User: The target is a bacterial ribose 5-phosphate isomerase B, and the site mixes nonpolar side chains with charged and polar ones. How does a small helical binder cover the greasy parts without stranding polar groups?

Target sequence: MKIALGCDHIVTEIKDEVHQYLLSLGHEVIDCGTHDKERTHYPIYALKVAQHVANHSVERGIVICGTGVGISVSATKVKGTRVVLTRDAYTARMAREKYDANVLGMGGRIVGMGLMQEIIDTFLATKYTEKNTKFIQSIEQLETHKDVPQLEIFDEYLQRWEAGHYTDS

Starting minibinder, 76 residues: GFLEMLKQFDAEELLFLAQYLVIRFAGNLTPEQEARLRQAREIIERAILERGGEESRRLAQEAREFYDQVLAEVNQ

Backbone model:
């Protein structure tokens, strides 16, 4: 399976272990970085991973930061992503089966490597069943019920990334 | 409407829905938008509690704790 992988500088070593784990299972990995421990911004790597997923150059994205929150929130702003942040395999399976999640977010300082691998295994192996199309429709209705879901920043965020205006500060 | 839509889900599905919403829409919110997101989470939390039992109470608390963690981090 083709997988895009990204992290911030806080968890570079954890991301490298995940990279090797994915290769050991025979996956193709696009490692979007970061690649060292120099200070950086997780939105950069969230956007790189999410863009690969949205343009279909990979099947799945995996994004990791300290808690997983910031990188997941950034990734979900890209149109075409369905992001799940989770600390357990059950939620990863539910997100795949019912929501067709295509990006997995995790906190490298929250979840130990053994559990992280179990979550990844479940996320990559679980099929979207379409048995719960009402779940997706319900999410869409909930987003419409609240004007918050139409935040125009989604398009602005993607446009700035494509134009190269995103800075490291 | 919205409450009727929630009736089709069990407590665990409702927890996922609450967690999905906060990740999806957190970050760069106006106070009004954040209030709407909080309201949606509170409605879902009540729906979880209506499923009844100790498990539902634990799941409802998990939904609130996750929401609070995400909002605290994105509002820093």
């Amino acid at each position: 399976m083709k997988i895009a992988l990204g992290c911030d500088h806080i968890v570079t070593e954890i991301k490298d272990e995940v990279h090797q784990y994915l290769l050991s299972l025979g996956h193709e990995v696009i490692d979007c970085g970061t690649h060292d421990k120099e200070r950086t911004h997780y939105p950069i790597y969230a956007l790189k991973v999410a863009q690969h997923v949205a343009n279909h150059s990979v099947e799945r994205g995996i994004v990791i930061c300290g808690t997983g929150v910031g990188i997941s929130v950034s990734a979900t702003k890209v149109k075409g992503t369905r992001v799940v942040l989770t600390r357990d395999a059950y939620t990863a399976r539910m997100a795949r089966e019912k929501y067709d999640a295509n990006v997995l977010g995790m906190g490298g300082r929250i979840v130990g490597m053994g559990l992280m691998q179990e979550i990844i295994d479940t996320f990559l192996a679980t099929k979207y069943t379409e048995k719960n199309t009402k779940f997706i429709q319900s999410i869409e209705q909930l987003e419409t019920h609240k004007d918050v879901p139409q935040l125009e920043i989604f398009d602005e965020y993607l446009q700035r990334w494509e134009a190269g205006h995103y800075t490291d500060s | 409407g919205f409450l009727e839509m929630l009736k089709q889900f069990d407590a665990e599905e409702l927890l996922f829905l609450a967690q999905y919403l906060v990740i999806r829409f957190a970050g760069n919110l106006t106070p009004e938008q954040e209030a709407r997101l909080r309201q949606a989470r509170e409605i879902i939390e009540r729906a979880i509690l209506e499923r009844g039992g100790e498990e539902s109470r634990r799941l409802a608390q998990e939904a609130r704790e996750f929401y609070d963690q995400v909002l605290a981090e994105v509002n820093q």

Advisor: It has to match shape and polarity locally, mainly through its second and fourth helices. All structures and effects here come from computation, not experiment.

User: In the first round, does Glu62Gln/Leu71Met in the binder weaken binding?

Advisor: No, predicted binding looks unaffected, so the start remains the running best. Gln62 removes a negative charge near target Asp88, but the pose shifts and it finds no lasting partner. Neither leucine nor methionine at 71 holds a contact.

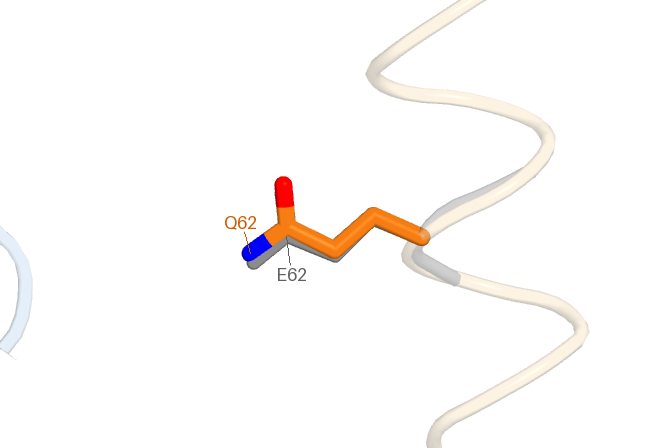
Glu62Gln, with the old binder overlaid on the new pose, old side chain gray and new orange; target residues, blue elsewhere, are too distant to draw. Only one of the repeated predictions is pictured each time, with dashes for its possible hydrogen bonds; only those that persist from model to model count as bonds in the text.

User: Classify the effect of Leu37Val/Phe66Trp on binding as increased, decreased or unchanged.

Advisor: Decreased, sharply, in the prediction. Trp66 rests against target Leu85 as phenylalanine does, and position 37 stays off the interface. The contacts don't explain the loss, and the pair is dropped.

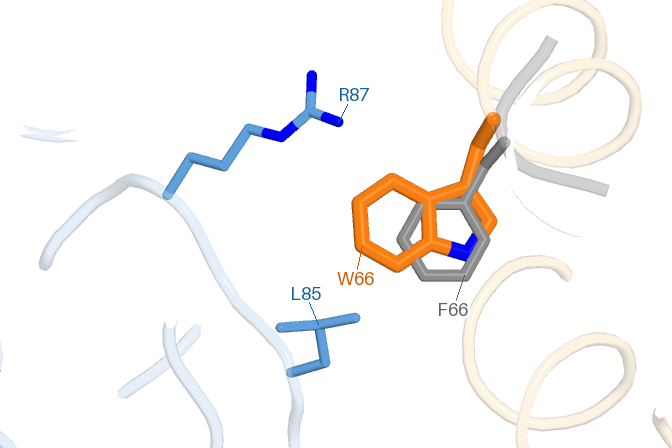
Phe66Trp beside target Leu85 and Arg87.

User: What happens if we go with Ile23Met/Arg36Gln/Gln69Glu?

Advisor: Predicted binding improves, making this the running best. In a shifted pose, the longer, flexible Met23 keeps target Ser72, trades Leu85 for Val73, Thr76 and Val83, and adds a backbone hydrogen bond with Lys77. Glu69 turns a hydrogen bond with target Arg87 into a salt bridge, while Gln36 only grazes Val148, where arginine packs. The gain can't be assigned to one change.

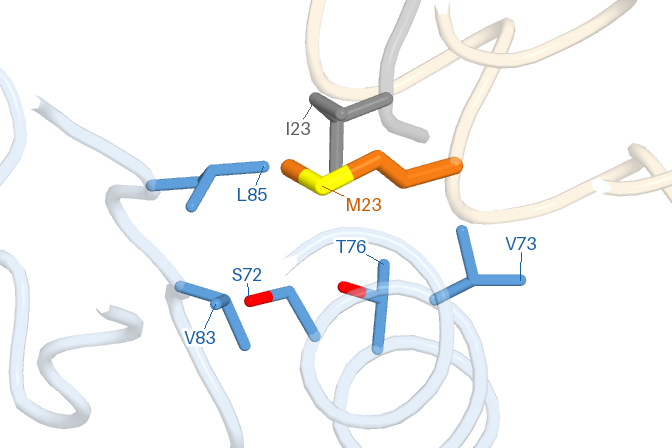
Ile23Met among target Ser72, Val73, Thr76, Val83 and Leu85.

User: State how Gly1Phe/Met23His/Gln36Ser alters the interaction.

Advisor: The modelled interaction is greatly diminished. Phe1 gains target Gln141 and Tyr157, and Ser36 settles against Leu151, but His23 loses Val83 and the bond with Lys77. A rigid, polar ring may suit this patch less than methionine, though that change isn't isolated.

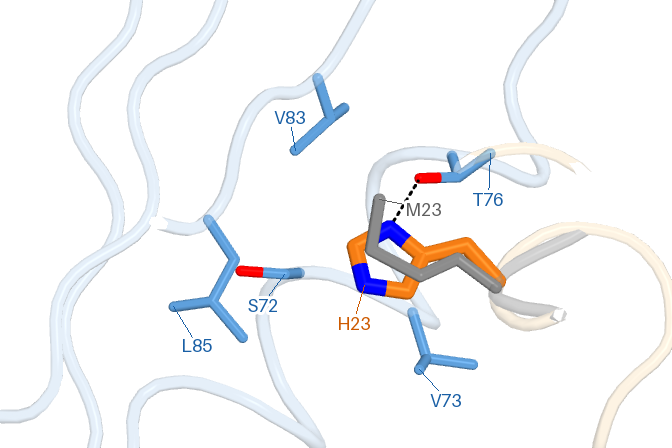
Met23His with target Ser72, Val73, Thr76, Val83 and Leu85.

User: Does Phe9Gln weaken binding?

Advisor: Yes, by a large predicted margin. Phe9, in the loop before the second helix, lies against target Phe135 and Ser138. Glutamine instead hydrogen-bonds to target Tyr99, and the pose moves. One polar bond apparently can't replace the ring's packing.

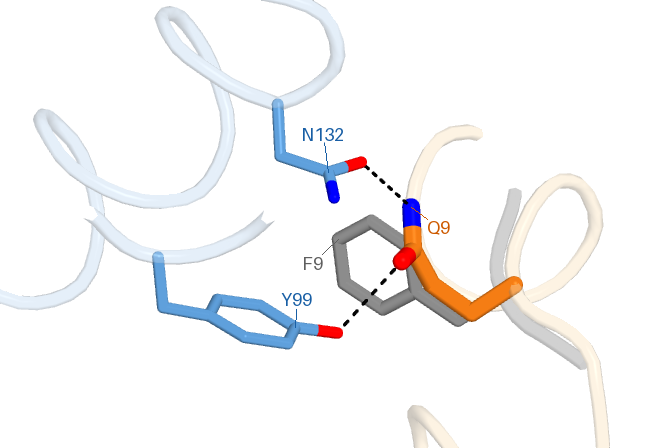
Phe9Gln near target Tyr99 and Asn132, with the old binder overlaid on the new pose.

User: How would you classify Phe16Ala?

Advisor: Predicted binding is strongly decreased. From the second helix, Phe16 fills a hydrophobic patch of target Met94, Ala95, Tyr99 and Phe135. Alanine reaches only Phe135 and the binder shifts, suggesting that this position is an anchor.

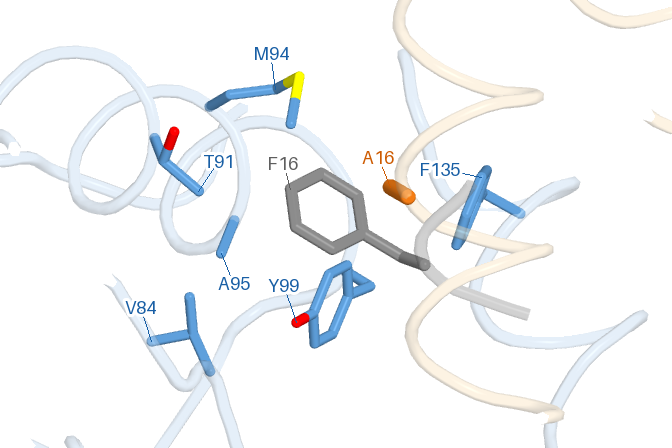
Phe16Ala amid target Val84, Thr91, Met94, Ala95, Tyr99 and Phe135.

User: What happens with Glu62Gln by itself?

Advisor: Computed binding improves, and the change joins the running best. Glu62 hardly reaches target Thr91, whereas Gln62, whose amide can donate as well as accept, hydrogen-bonds to it. Along the same helix, binder Glu55 gains target Tyr90 and binder Leu59 gains Met94. The first round had Leu71Met and a different background, either of which could explain the contrast.

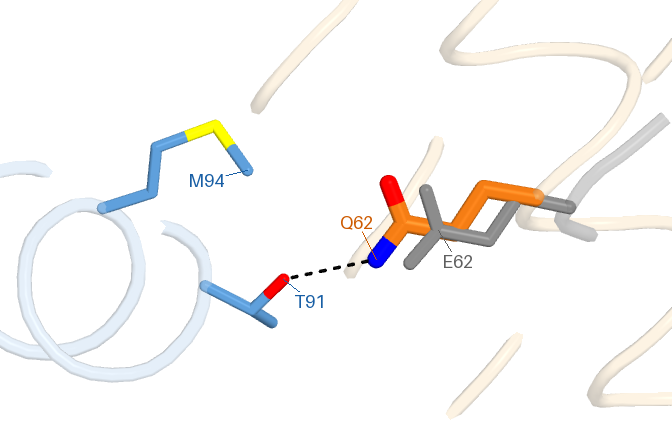
Glu62Gln beside target Thr91 and Met94.

User: State how Phe9Tyr/Phe16Trp/Gln33Ile alters the interaction.

Advisor: It is expected to be much diminished. Tyr9 keeps target Phe135 but loses Lys134 and Ser138, Trp16 gains Val84 but gives up Thr91 and Met94, and Ile33 lets go of Val148. Being aromatic may not be enough if the shape differs, but the three effects can't be separated.

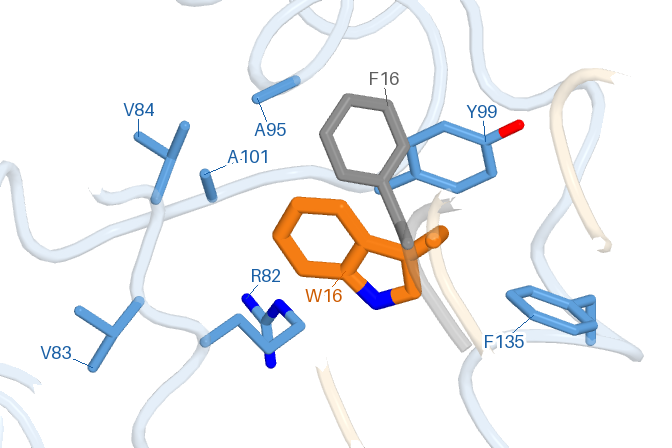
Phe16Trp with target residues including Val84, Ala95, Tyr99 and Phe135.

User: Does Met5Glu/Phe9Leu/Leu37Phe weaken binding?

Advisor: Yes, the predicted loss is large, and the pose shifts. Glu5 moves from target Ser138 to Gln141, Leu9 retains only Phe135, and Phe37 exchanges packing on Val148 for a faint touch of Pro149. Position 9 again covers less surface, which plausibly contributes.

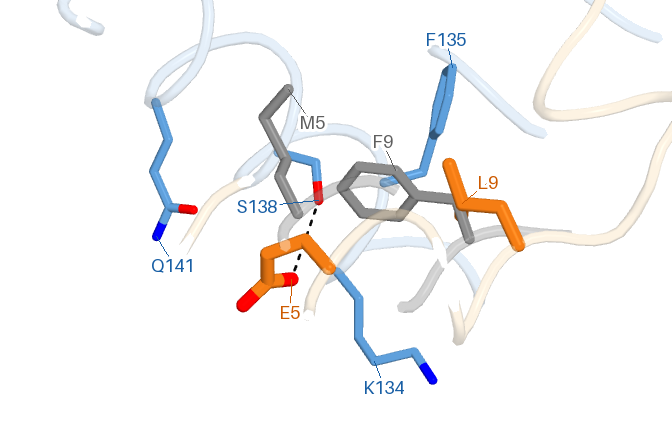
Phe9Leu and Met5Glu near target Lys134, Phe135, Ser138 and Gln141.

User: Classify the effect of Tyr20Leu/Arg24Phe/Glu55Thr.

Advisor: Heavily decreased, as modelled. Tyr20 spans target Thr76, Ile139 and Leu142; in the altered pose, leucine sits on Tyr99, Phe135 and Ile139. Phe24 packs against target Thr76 and Glu143 but can't supply arginine's hydrogen bonds to the backbone of Glu143 and His145. Thr55 loses the bond to target Tyr90. The added grease may not repay those polar losses.

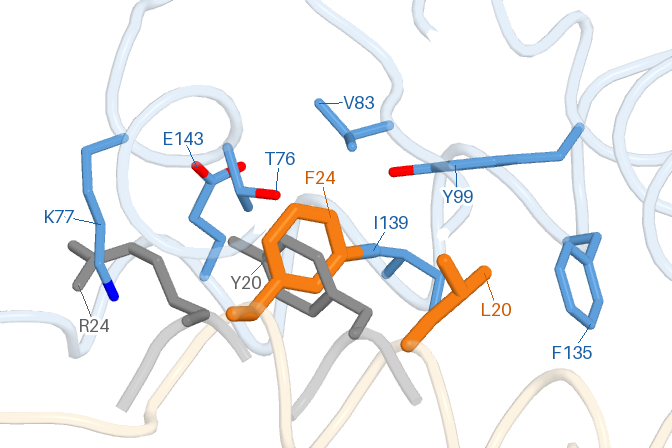
Arg24Phe and Tyr20Leu with target residues including Thr76, Tyr99, Ile139 and Glu143.

User: What happens if we go with Arg41Gln/Glu69Tyr?

Advisor: Predicted binding improves, and both enter the running best. Tyr69 gives up the salt bridge with target Arg87, but packs against Val69 and hydrogen-bonds to the backbone of Thr67. Position 41 has no stable contact either way, so tyrosine's blend of ring and hydroxyl is the likelier cause, though it isn't tested alone.

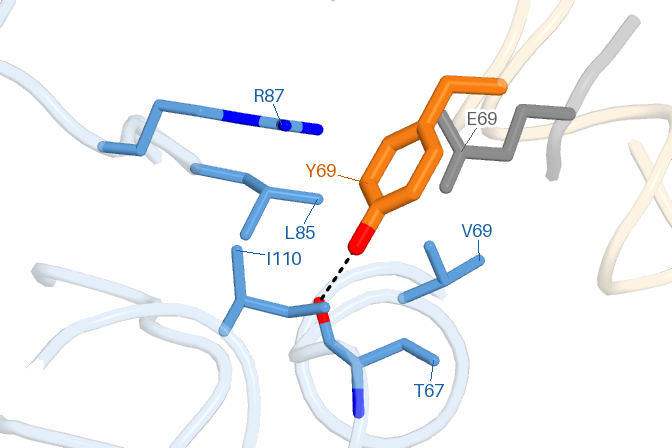
Glu69Tyr among target Thr67, Val69, Leu85, Arg87 and Ile110.

User: State how Phe16Ile/Leu17Met alters the interaction.

Advisor: It leaves the predicted interaction about the same, so the running best stands. Ile16 keeps target Met94, Tyr99 and Phe135 but loses Thr91 and Ala95, while Met17 extends beyond Phe135 to Ile139 and Leu142. One neighbor may be making up for the other.

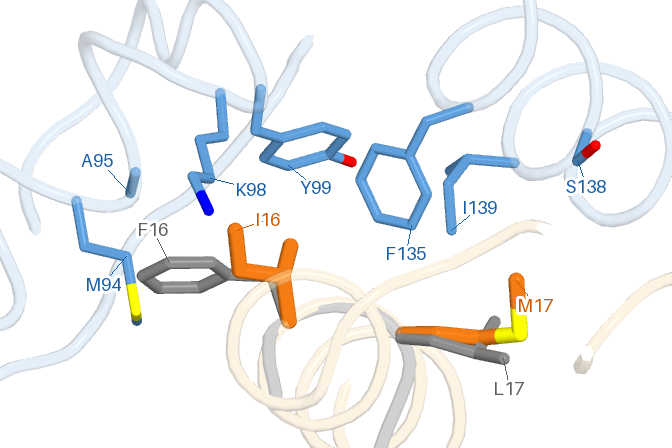
Phe16Ile and Leu17Met with target residues including Met94, Tyr99, Phe135 and Ile139.

User: Does Glu13Leu/Tyr20Trp weaken binding?

Advisor: No, computed binding looks unaffected, and neither is kept. Leu13 holds glutamate's contacts with target Lys98 and Phe135 and adds Asn132. Trp20 stays on target Ile139 and Leu142, swapping Thr76 for Glu143.

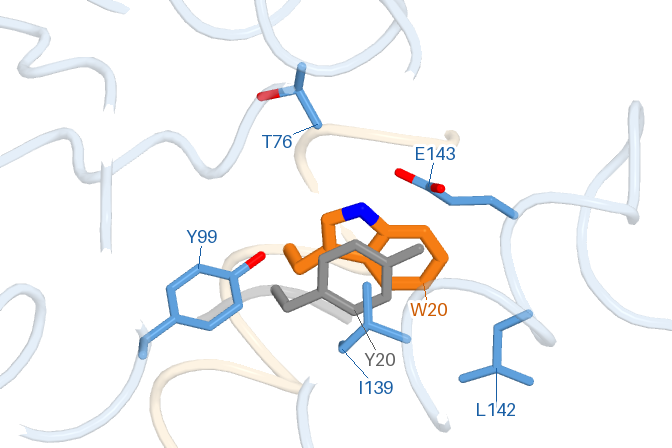
Tyr20Trp beside target Thr76, Tyr99, Ile139, Leu142 and Glu143.

User: Classify Tyr20Trp alone.

Advisor: Predicted binding is greatly decreased. Trp20 again leaves target Thr76, now also hydrogen-bonding to Tyr99. The pose shifts, binder Asp10 and Glu12 lose contacts with target Lys98, and binder Glu13 forms a salt bridge to it. Comparison with the previous round suggests that Leu13 offsets the cost of the bigger ring.

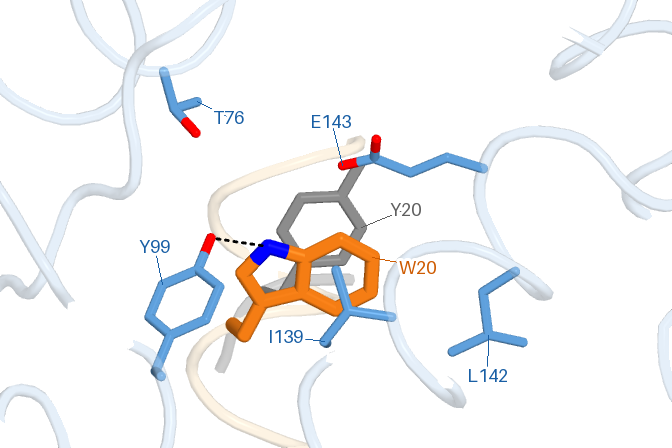
Tyr20Trp as a single change, with target Thr76, Tyr99, Ile139, Leu142 and Glu143.

User: What happens with Ala40Gly/Arg46His?

Advisor: Nothing really; modelled binding is roughly unchanged, and the running best stays. In the third helix, Gly40 loses a marginal touch of target Phe154, and His46 gains Trp161 where arginine has no partner. These contacts seem peripheral.

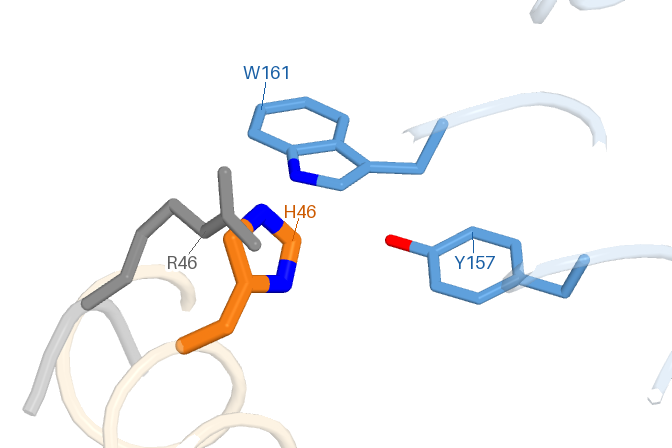
Arg46His near target Tyr157 and Trp161.

User: State how Tyr20Asn/Arg46Leu alters the interaction.

Advisor: The predicted interaction is diminished, so this pair is also left out. Asn20 hydrogen-bonds to target Tyr99 and keeps Ile139, but loses Thr76 and Leu142, while position 46 remains out of contact. Every replacement for Tyr20 loses Thr76, hinting that tyrosine's particular fit matters.

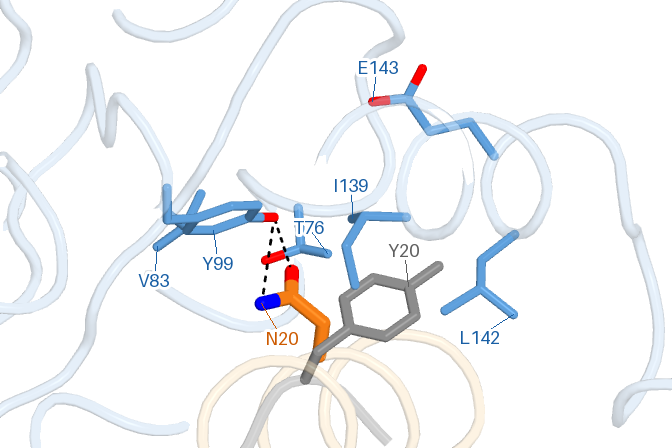
Tyr20Asn with target Thr76, Val83, Tyr99, Ile139, Leu142 and Glu143.

User: Which design comes out best overall?

Advisor: The one from the Arg41Gln/Glu69Tyr round. Relative to the start it carries Ile23Met/Arg36Gln/Arg41Gln/Glu62Gln/Gln69Tyr. It is predicted to bind far better, with a confidently modelled interface.

Final sequence: GFLEMLKQFDAEELLFLAQYLVMRFAGNLTPEQEAQLRQAQEIIERAILERGGEESRRLAQQAREFYDYVLAEVNQ

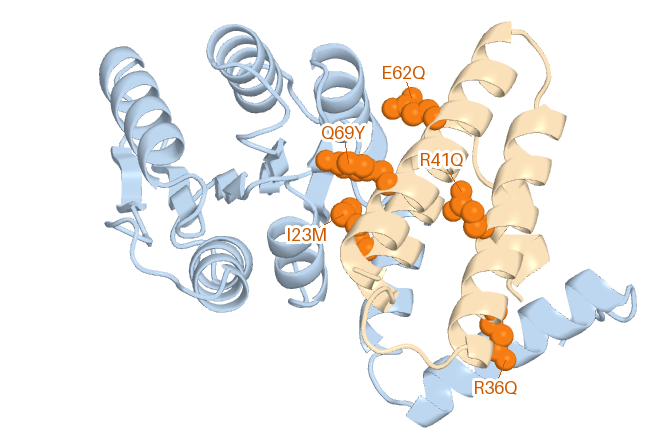
The whole final complex, target pale blue and binder pale orange, with side chains that differ from the start as orange spheres.

User: So what does this target want from a binder?

Advisor: The predictions favor a hydrophobic core with well-placed polar partners around it. Binder Phe9 and Phe16 cover the region around target Phe135, with Phe16 reaching Met94 and Tyr99. Position 16 needs nonpolar bulk, though isoleucine is tolerated alongside Met17. Binder Tyr20 spans target Thr76, Ile139 and Leu142, and flexible Met23 fits against Val73 and Val83.

On the fourth helix, they favor a neutral amide at 62 for target Thr91 and, less certainly, Phe66 on target Leu85 and Tyr69 by target Thr67 and Val69. Binder Asp10 and Glu12 pair with target Lys98, and binder Arg24 bonds to the target's backbone, though none is changed alone.

The clearest things to avoid are glutamine at 9, alanine at 16 and tryptophan at 20 as a lone change. Histidine at 23, phenylalanine at 24 and tryptophan at 16 or 66 are suspect, but appear only in combinations.